# Mutating a nanobody against an XRE-family regulator

The target was a transcriptional regulator from Cytophagales with an XRE-family helix-turn-helix domain.

Target sequence: MSDFLRVKRLREYLELSENQFSKRIGVAQTTYNRFEKGLTSLPGEALAKIARLFSVDTNWLLLGEGGEDPVFSNREKNIVSEPSSNYVTILKDELIDLQRKALKREEEKNEELKKQISQLKND

The site combined a hydrophobic patch (Y13, L14, L16, L53, F54 and F72) with charged neighbours, including E15, R24, R75 and E82, spread over helices and loops. The binder was a 120-residue nanobody, numbered here sequentially rather than by an antibody scheme.

Starting binder: QVQLQESGGGLVQAGGSLRLSCAASGSIKYLNRMDWDRQAPGKQRELVATIIVTSVKQYADSVKGRFTISRDNAKNTVYLQMNSLKPEDTAVYYCNAYVEDLDGSLYDYWGQGTQVTVSS

The predicted pose of the binder on its target:
């Protein structure tokens, strides 16, 4: 499932309009509408805000782990702090790490598909 | 500042029902999440029920099917309907709210708790 479809699924699950959702995450409505259609990407800060504001599991949000329905974070691990300059820096680092995990998984999927194609060609 | 006021605790016989309330007041732009936690004597605090925004509800396995969380958006109040109560539900129940204030900052607030005692 594409990342924009997951975010759309989350928004519908929360029963928020596109306008309400975009305002909460700090994204212009037109930018958000284009994102939900797969025409553009969201800024990393917006993705971090989605995870924090709505307690969404970042492996589900970025990688699709857990299926089509939203997966929410285990709250027991979270001491929620106010946004700050340090908070924004930490969120960017966490986002970079998650993007690296997502890239590694795409590379692994591509290698698996290449092996499957090679096996079919040998038959 | 945001304050949380719990109410509705008390003594009830096993099999009975109670309804807990948590009213949030103060400088609230959005109530993003409200939780009910409980802590029994000698045990760690555990998450019982969560409501995210208005409609996403989650429950601990031990209370699923018996407890219902709901929210009155007009009053910034969250409820925990507790049915088919058991002695093991005896605990102090705490309200927690994850709030976006009028300045856009995000904070967790905790109530002081309300005692629920279920007699056998």
């Amino acid at each position: 499932m594409s990342d924009f479809l997951r975010v759309k699924r989350l928004r519908e699950y929360l029963e928020l309009s596109e306008n309400q959702f975009s305002k909460r995450i700090g994204v212009a409505q037109t930018t958000y509408n284009r994102f939900e259609k797969g025409l553009t990407s969201l800024p990393g800060e917006a993705l971090a805000k989605i995870a924090r504001l709505f307690s969404v599991d970042t492996n589900w949000l970025l990688l699709g782990e857990g299926g089509e329905d939203p997966v929410f974070s285990n709250r027991e691990k979270n001491i929620v702090s106010e946004p700050s300059s340090n908070y924004v820096t930490i969120l960017k680092d966490e986002l970079i790490d998650l993007q690296r995990k997502a890239l590694k998984r795409e590379e692994e999927k591509n290698e698996e598909l290449k092996k499957q194609i090679s096996q079919l060609k040998n038959d | 500042q945001v304050q949380l006021q719990e109410s509705g605790g008390g003594l009830v016989q096993a099999g009975g029902s109670l309804r807990l309330s948590c009213a949030a007041s103060g400088s609230i732009k959005y109530l993003n999440r409200m939780d009910w936690d409980r802590q029994a004597p000698g045990k760690q605090r555990e998450l019982v029920a969560t409501i995210i925004v208005t409609s996403v509800k989650q429950y601990a396995d031990s209370v699923k099917g018996r407890f219902t969380i709901s929210r009155d958006n007009a009053k910034n109040t969250v409820y925990l309907q507790m049915n088919s109560l058991k002695p093991e539900d005896t605990a102090v129940y705490y309200c927690n709210a994850y709030v976006e204030d009028l300045d856009g900052s995000l904070y967790d607030y905790w109530g002081q708790g309300t005692q629920v005692t279920v007699s056998s």

Its CDR2 covered the patch, while its D35 and D37 formed salt bridges with target R75. All structures and binding effects described here were computed, not measured. Each variant was compared with its parent, the best design up to that point.

## Y30R and Y107L

Binder Y30, in CDR1, lay against target R24, and Y107, in CDR3, against target E82. Following Y30R and Y107L, the binder was predicted to bind far less tightly. No reliable pose emerged. An arginine facing target R24 might be repelled, though the two mutations could not be separated.

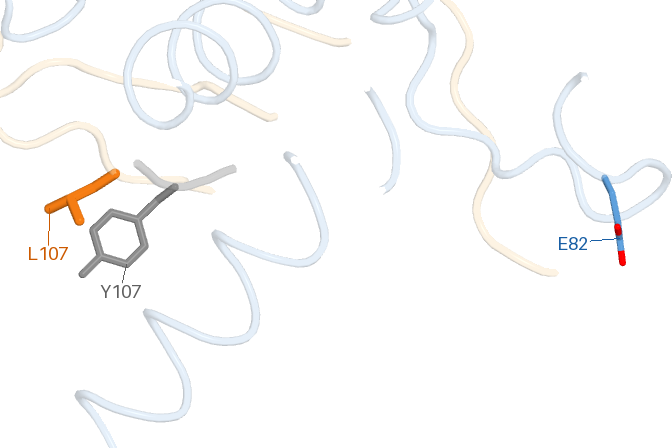
Y107L beside target E82, with the old side chain gray, the new one orange and target residues blue. These views use one predicted model apiece and draw its polar contacts as dashes; the text counts only contacts that most of the models share.

## Y30E, I52N and D108I

Besides Y30, this variant changed I52 in CDR2, which rested on target F54 and F72, and D108 in CDR3, which grazed target V80. In this binder, the mutations sharply reduced predicted binding, leaving no dependable model of the complex. A polar amide would plausibly suit two phenylalanines less well than isoleucine did.

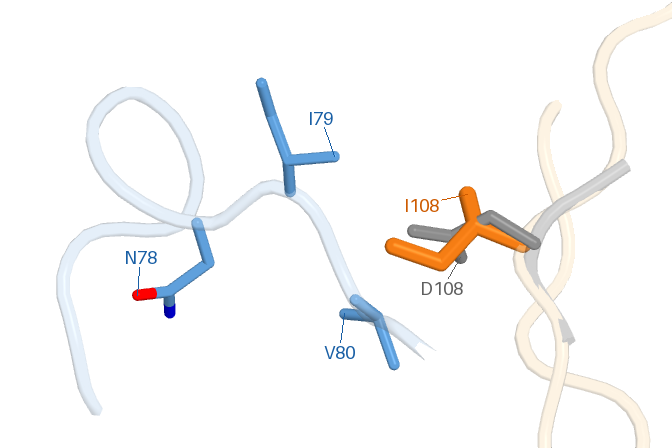
D108I overlaid on the parent's pose, near target N78, I79 and V80.

## T54N and D108L

Binder T54, in CDR2, only brushed target L14 and E15, as D108 did target V80. After T54N and D108L, the binder was predicted to bind tighter, and it became the parent.

The pose shifted. N54 remained peripheral, but L108 packed against target R75 and V88 and made a main-chain hydrogen bond with V88. Binder R33 also gained a hydrogen bond to the backbone of target S73. Replacing a carboxylate with a well-packed leucine may have helped, although neither mutation was tested alone.

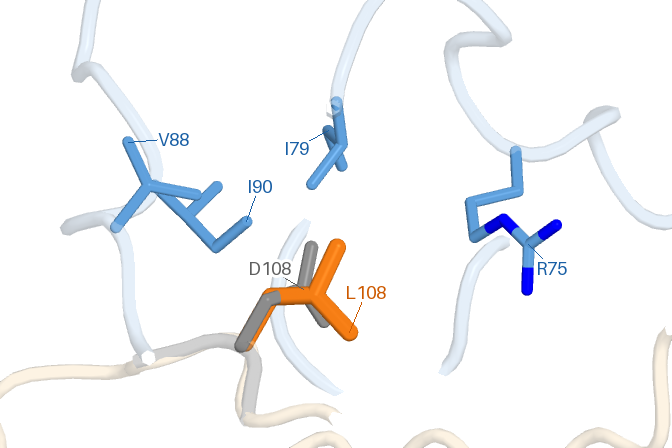
D108L near target R75, I79, V88 and I90, with the old binder overlaid on the new pose.

## Y30E and G104Y

Binder Y30 still leaned on target R24, and G104, in CDR3, skimmed target R52. The Y30E/G104Y variant's predicted engagement with the target faded. E30 formed a salt bridge with target R24, but Y104 added little, and binder R33 lost its bond to target S73. Charge pairing apparently did not make up for the other changes.

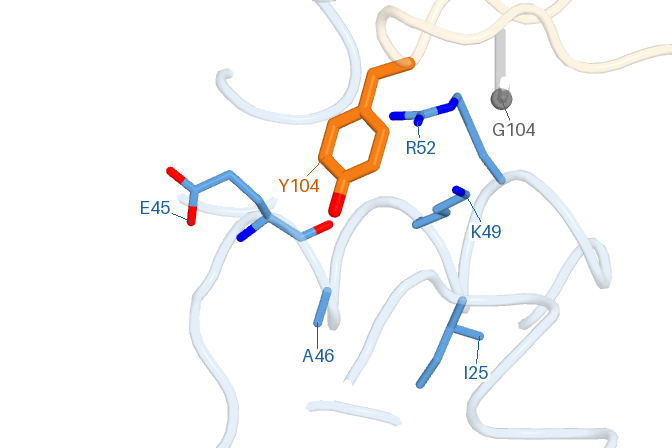
G104Y near target E45, K49 and R52, with the old binder overlaid on the new pose.

## N96Y, L106K and L108F

In CDR3, N96 hardly reached target R75, L106 nestled against target R52, L53 and I90, and L108 against target R75 and V88. Following N96Y, L106K and L108F, the binder was expected to bind less tightly.

Y96 packed on target R75, and F108 kept the leucine's contacts while adding target I79. K106, however, lost its packing and backbone bond with target I90 and brought positive charge close to target R52, a plausible cause of the decline.

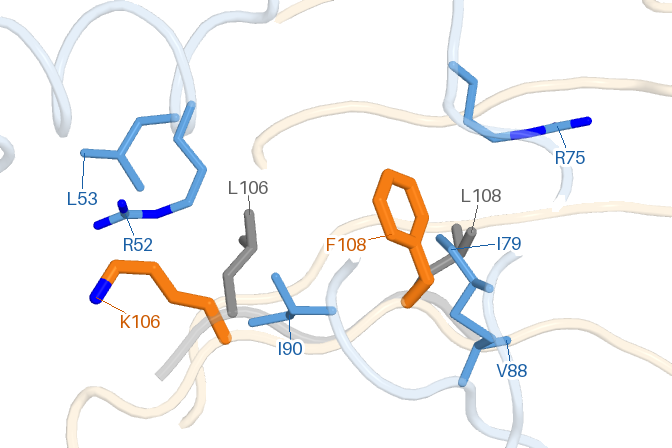
L108F and L106K among target R52, L53, R75, I79, V88 and I90.

## Y30H and Y109F

Binder Y30 contacted target R24, while Y109, at the end of CDR3, lay on target N86 and Y87. In this binder, Y30H and Y109F reduced predicted binding. H30 kept its partner, but F109 retained only target Y87, and binder V2 lost a backbone hydrogen bond to target N86. The missing hydroxyl, the smaller ring at 30, or both could have been responsible.

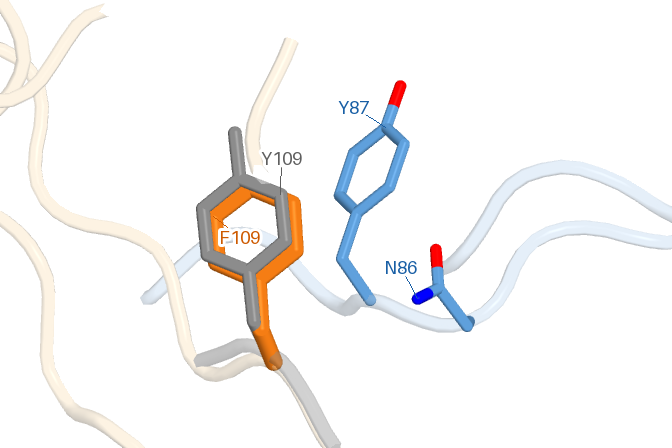
Y109F beside target N86 and Y87.

## S55Y, G104D and L108N

Binder S55, in CDR2, hydrogen-bonded to target E15, G104 skimmed target R52, and L108 held target R75 and V88. After S55Y, G104D and L108N, the binder was expected to bind tighter. It replaced the parent, carrying N54 along.

In a shifted pose, Y55 packed against target Y13 and F72, and binder K57 also reached F72. D104 sat loosely near target K49 and R52, while N108 gave up the leucine's contacts and merely brushed target V80 and S81. Better coverage of the aromatic patch seemed the best explanation, perhaps assisted by an acid near two basic residues.

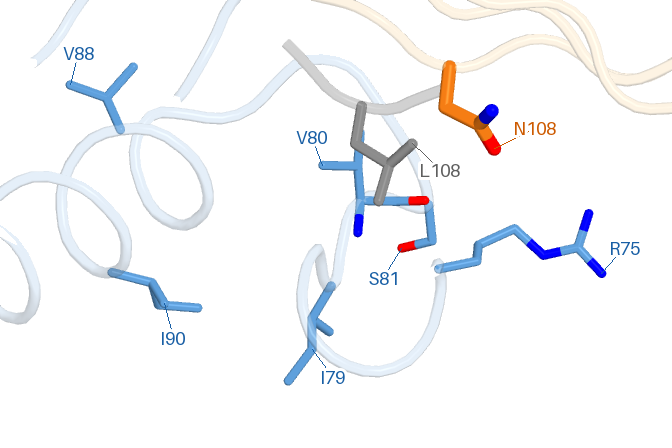
L108N with target R75, V80, S81 and V88 nearby.

## I52N and Y55M

Binder I52 packed on target F54 and F72, and Y55 on target Y13 and F72. The I52N/Y55M variant's predicted engagement fell steeply, and it found no convincing pose. Both mutations altered side chains resting on target F72, which probably undermined the hydrophobic centre of the interface.

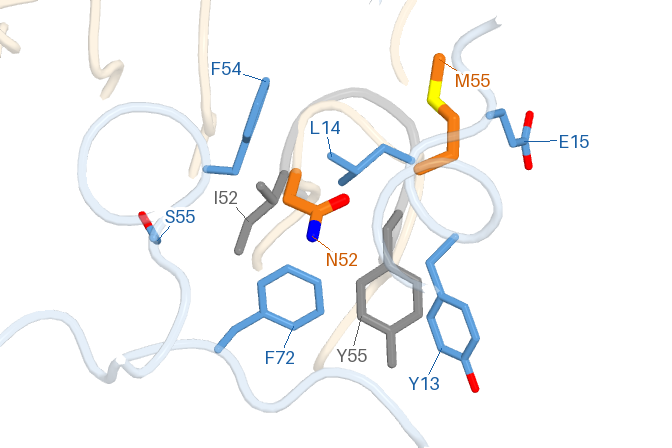
I52N and Y55M overlaid on the parent's pose, near target Y13, F54 and F72.

## Y98W and L106W

In CDR3, Y98 lay against target R75 and L106 against target R52. Following Y98W and L106W, the binder was predicted to bind less tightly. W106 kept target R52 and added V88, but W98 left target R75, and binder N32 lost a hydrogen bond to the backbone of target L53. The new packing may have been worth less than the tyrosine against the arginine.

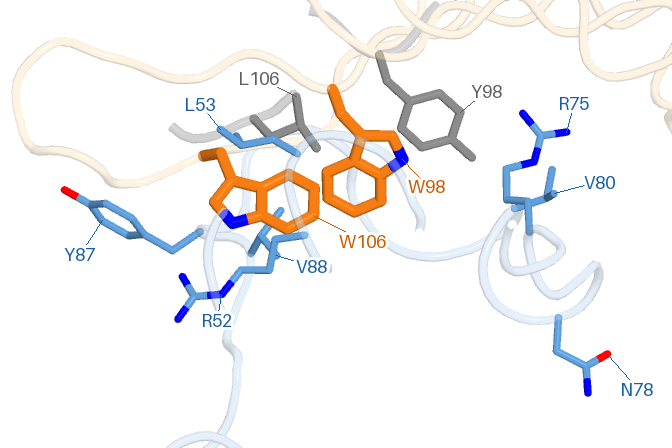
L106W and Y98W among target R52, L53, R75 and V88.

## R33K, N54L and S105G

Binder R33, in CDR1, bonded to the backbone of target S73 and packed on R75. N54 bonded to the backbone of target L14 and packed on E15, while S105, in CDR3, grazed target R52. In this binder, R33K, N54L and S105G greatly reduced predicted binding, and no trustworthy pose remained. Lysine lacks arginine's spread of hydrogen-bond donors and a leucine side chain has none, so both backbone bonds may have been lost.

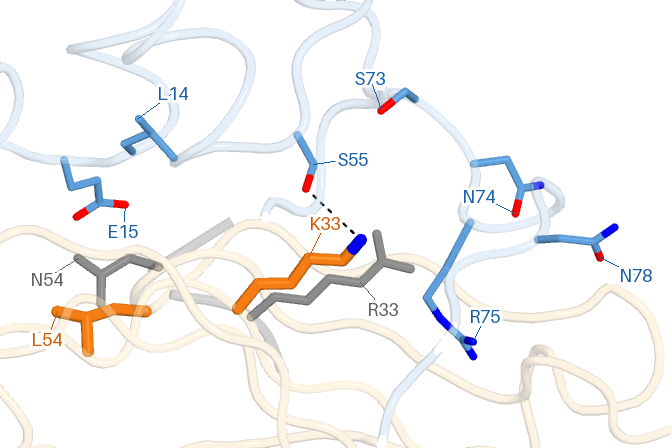
R33K and N54L near target L14, E15, S73 and R75.

## R33Y and Q58P

Binder R33 held target S73 and R75, whereas Q58, in CDR2, had no lasting contact. After R33Y and Q58P, the binder was predicted to bind more loosely. The pose moved, and Y33 packed on target S55 and R75 without the bond to S73. Losing that bond could have mattered, as could the backbone constraint of P58, which still made no steady contact.

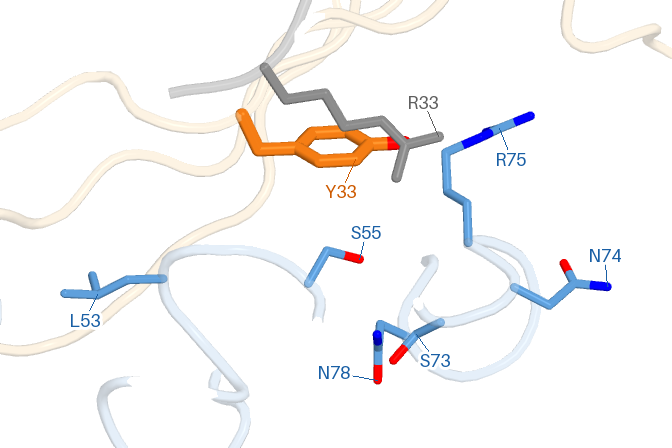
R33Y near target S55, S73 and R75.

## N54Y and D104T

Binder N54 engaged target L14 and E15, and D104 hovered by target K49 and R52. The N54Y/D104T variant's predicted engagement weakened markedly. In a rearranged pose, Y54 hydrogen-bonded to target R24 instead, T104 only brushed target K49, and binder Y55 left target Y13 and F72. The large ring at 54 may have pushed CDR2 out of register.

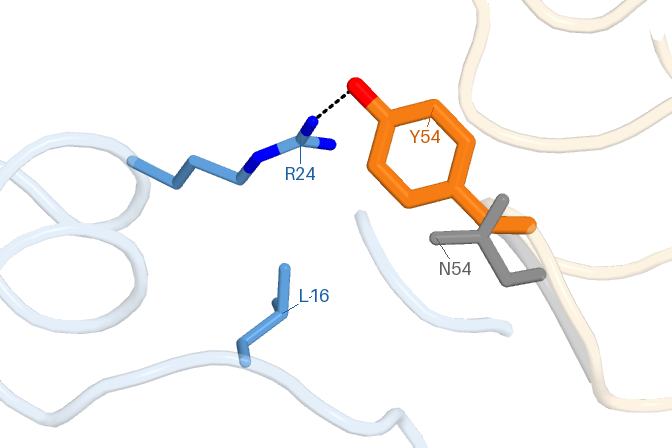
N54Y near target L16 and R24, with the old binder overlaid on the new pose.

## Y30E and R33Q

Both sites were in CDR1, where Y30 met target R24 and R33 met target S73 and R75. Following Y30E and R33Q, the binder was expected to bind much less tightly. The complex could not be modelled with confidence. Since an earlier E30 variant had kept a pose, suspicion fell partly on the shorter, neutral Q33.

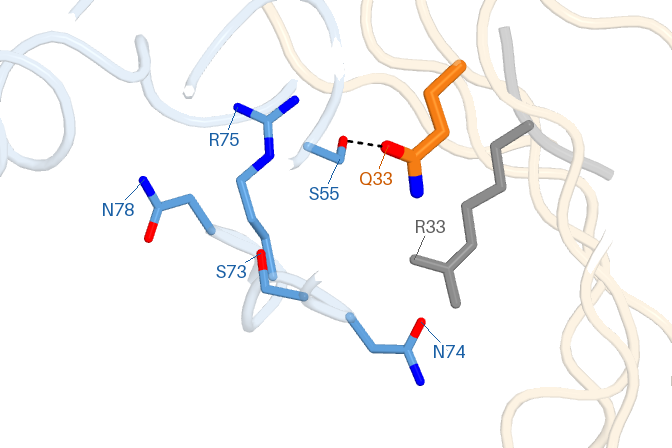
R33Q near target S55, S73, N74 and R75.

## Y55S, Y107G and N108D

Binder Y55 lay on target Y13 and F72, while Y107 just reached target P83 and N108 target V80 and S81. In this binder, Y55S, Y107G and N108D strongly reduced predicted binding.

Neither G107 nor D108 held a contact. The pose shifted, binder S55 bonded to the backbone of target Y13 and touched E15, and binder K57 left target F72. Binder V56 moved onto target Y13 and F72, but was probably a poor substitute for the tyrosine.

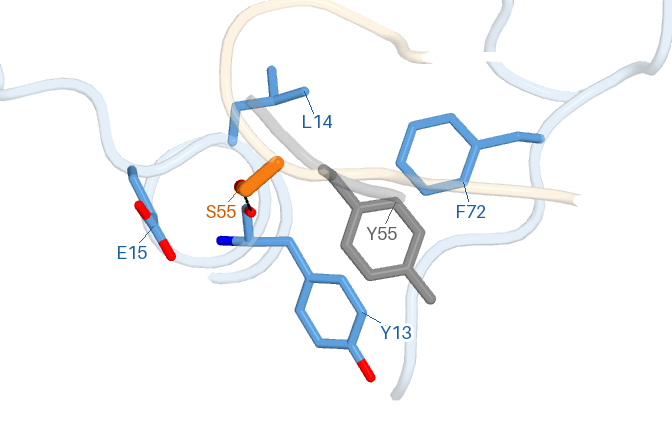
Y55S near target Y13, L14, E15 and F72.

## N54K and V99I

Binder N54 bonded to the backbone of target L14 and packed on E15; V99, in CDR3, had no stable partner. After N54K and V99I, the binder was expected to bind far more loosely. Neither new side chain held the target. As the pose changed, binder V53 lost target L16, and binder Y55 again left target Y13 and F72, suggesting that N54 had helped seat its neighbours.

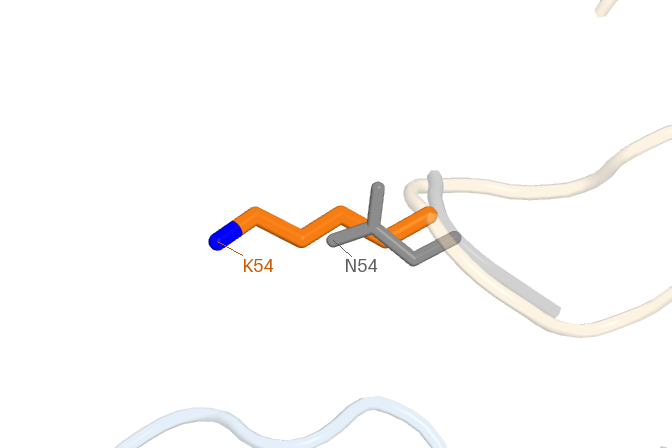
N54K, with the old binder overlaid on the new pose and no target residue close enough to draw.

## Y55G and Y107K

Binder Y55 covered target Y13 and F72, and Y107 skirted target P83. The Y55G/Y107K variant's predicted engagement dropped sharply, with no credible pose. Glycine removed the aromatic packing and probably loosened CDR2, although the lysine could have contributed.

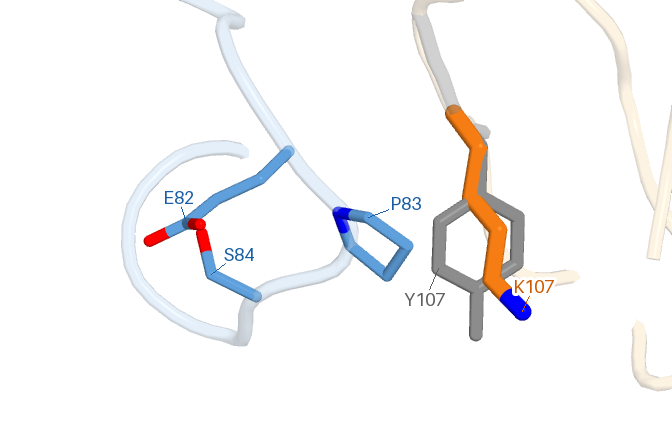
Y107K overlaid on the parent's pose, near target E82, P83 and S84.

## V99I and Y107G

Binder V99 made no steady contact, and Y107 only a glancing one with target P83. Following V99I and Y107G, the binder was predicted to bind more tightly, and it became the parent.

Neither new residue settled on the target, so direct contacts did not explain the gain. Elsewhere, binder N32 recovered a hydrogen bond to target R24, and binder L106 replaced E100 against target L53, perhaps through a small adjustment of CDR3. Both mutations had appeared separately in much poorer variants, which pointed to their companions there as the likelier problem.

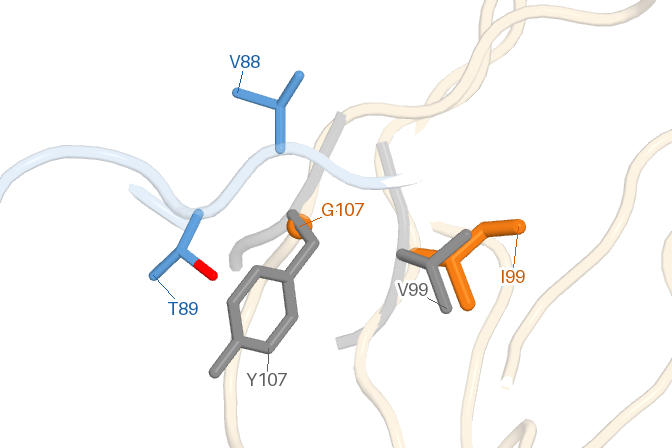
Y107G and V99I near target V88 and T89, with the old binder overlaid on the new pose.

## Y30I, V53Y and Y109N

Binder Y30 rested on target R24, V53 in CDR2 fitted among target L14, L16 and F54, and Y109 grazed target N86. In this binder, Y30I, V53Y and Y109N severely reduced predicted binding. No reliable pose was found. Tyrosine may have been too large for the valine's niche, though the other mutations could share the blame.

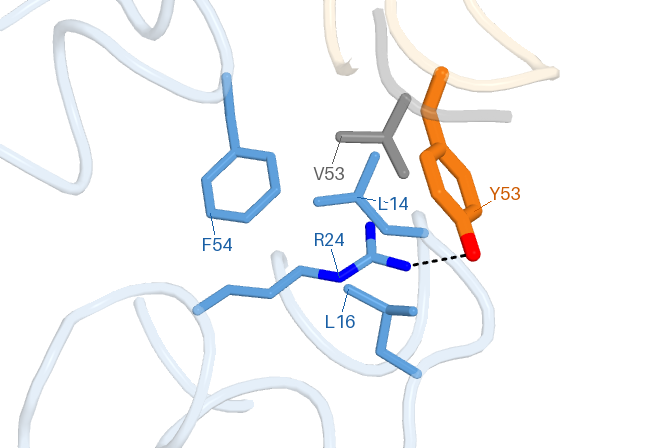
V53Y among target L14, L16, R24 and F54.

## What the predictions favored

The best design overall was the V99I/Y107G variant, which differed from the start by T54N, S55Y, V99I, G104D, Y107G and D108N. It was predicted to bind far better than the starting nanobody, with a confidently modelled interface.

Final binder: QVQLQESGGGLVQAGGSLRLSCAASGSIKYLNRMDWDRQAPGKQRELVATIIVNYVKQYADSVKGRFTISRDNAKNTVYLQMNSLKPEDTAVYYCNAYIEDLDDSLGNYWGQGTQVTVSS

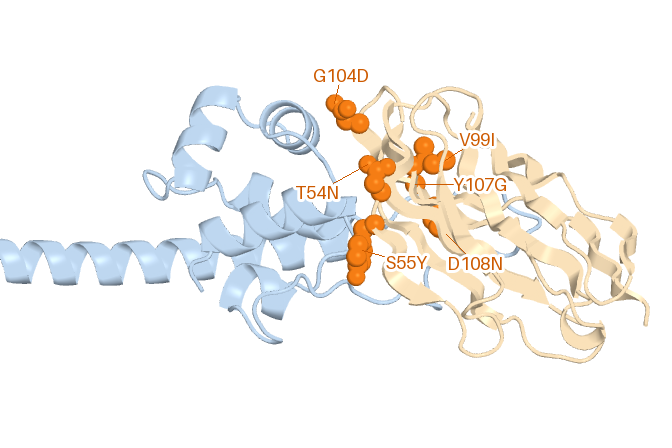
The final complex, with the target pale blue, the binder pale orange and the side chains that differ from the start shown as orange spheres.

Against the target's hydrophobic patch, the predictions favored a close-fitting CDR2: compact aliphatic side chains at binder 52 and 53, an asparagine at 54 bonding to the backbone of target L14, and a tyrosine at 55 across target Y13 and F72. Binder K57 added packing on target F72 and a hydrogen bond to N74.

Target R75 was the other anchor, paired with binder D35 and D37 and flanked by R33, Y98 and W110. Those two acids were never varied. The models also favored arginine at binder 33 for its bonds to target S55 and S73, tyrosine at 30 and asparagine at 32 beside target R24, and leucine at 106 against target R52 and L53. Binder 107 and 108 did not need to grip the target.

Because mutations always came in groups, the cautions were inferences. The predictions argued against a polar residue at binder 52, bulk at 53, larger side chains at 54, positive charge at 106, and giving up the rings at 30, 55 and 98 or the arginine at 33, even in exchange for a new contact.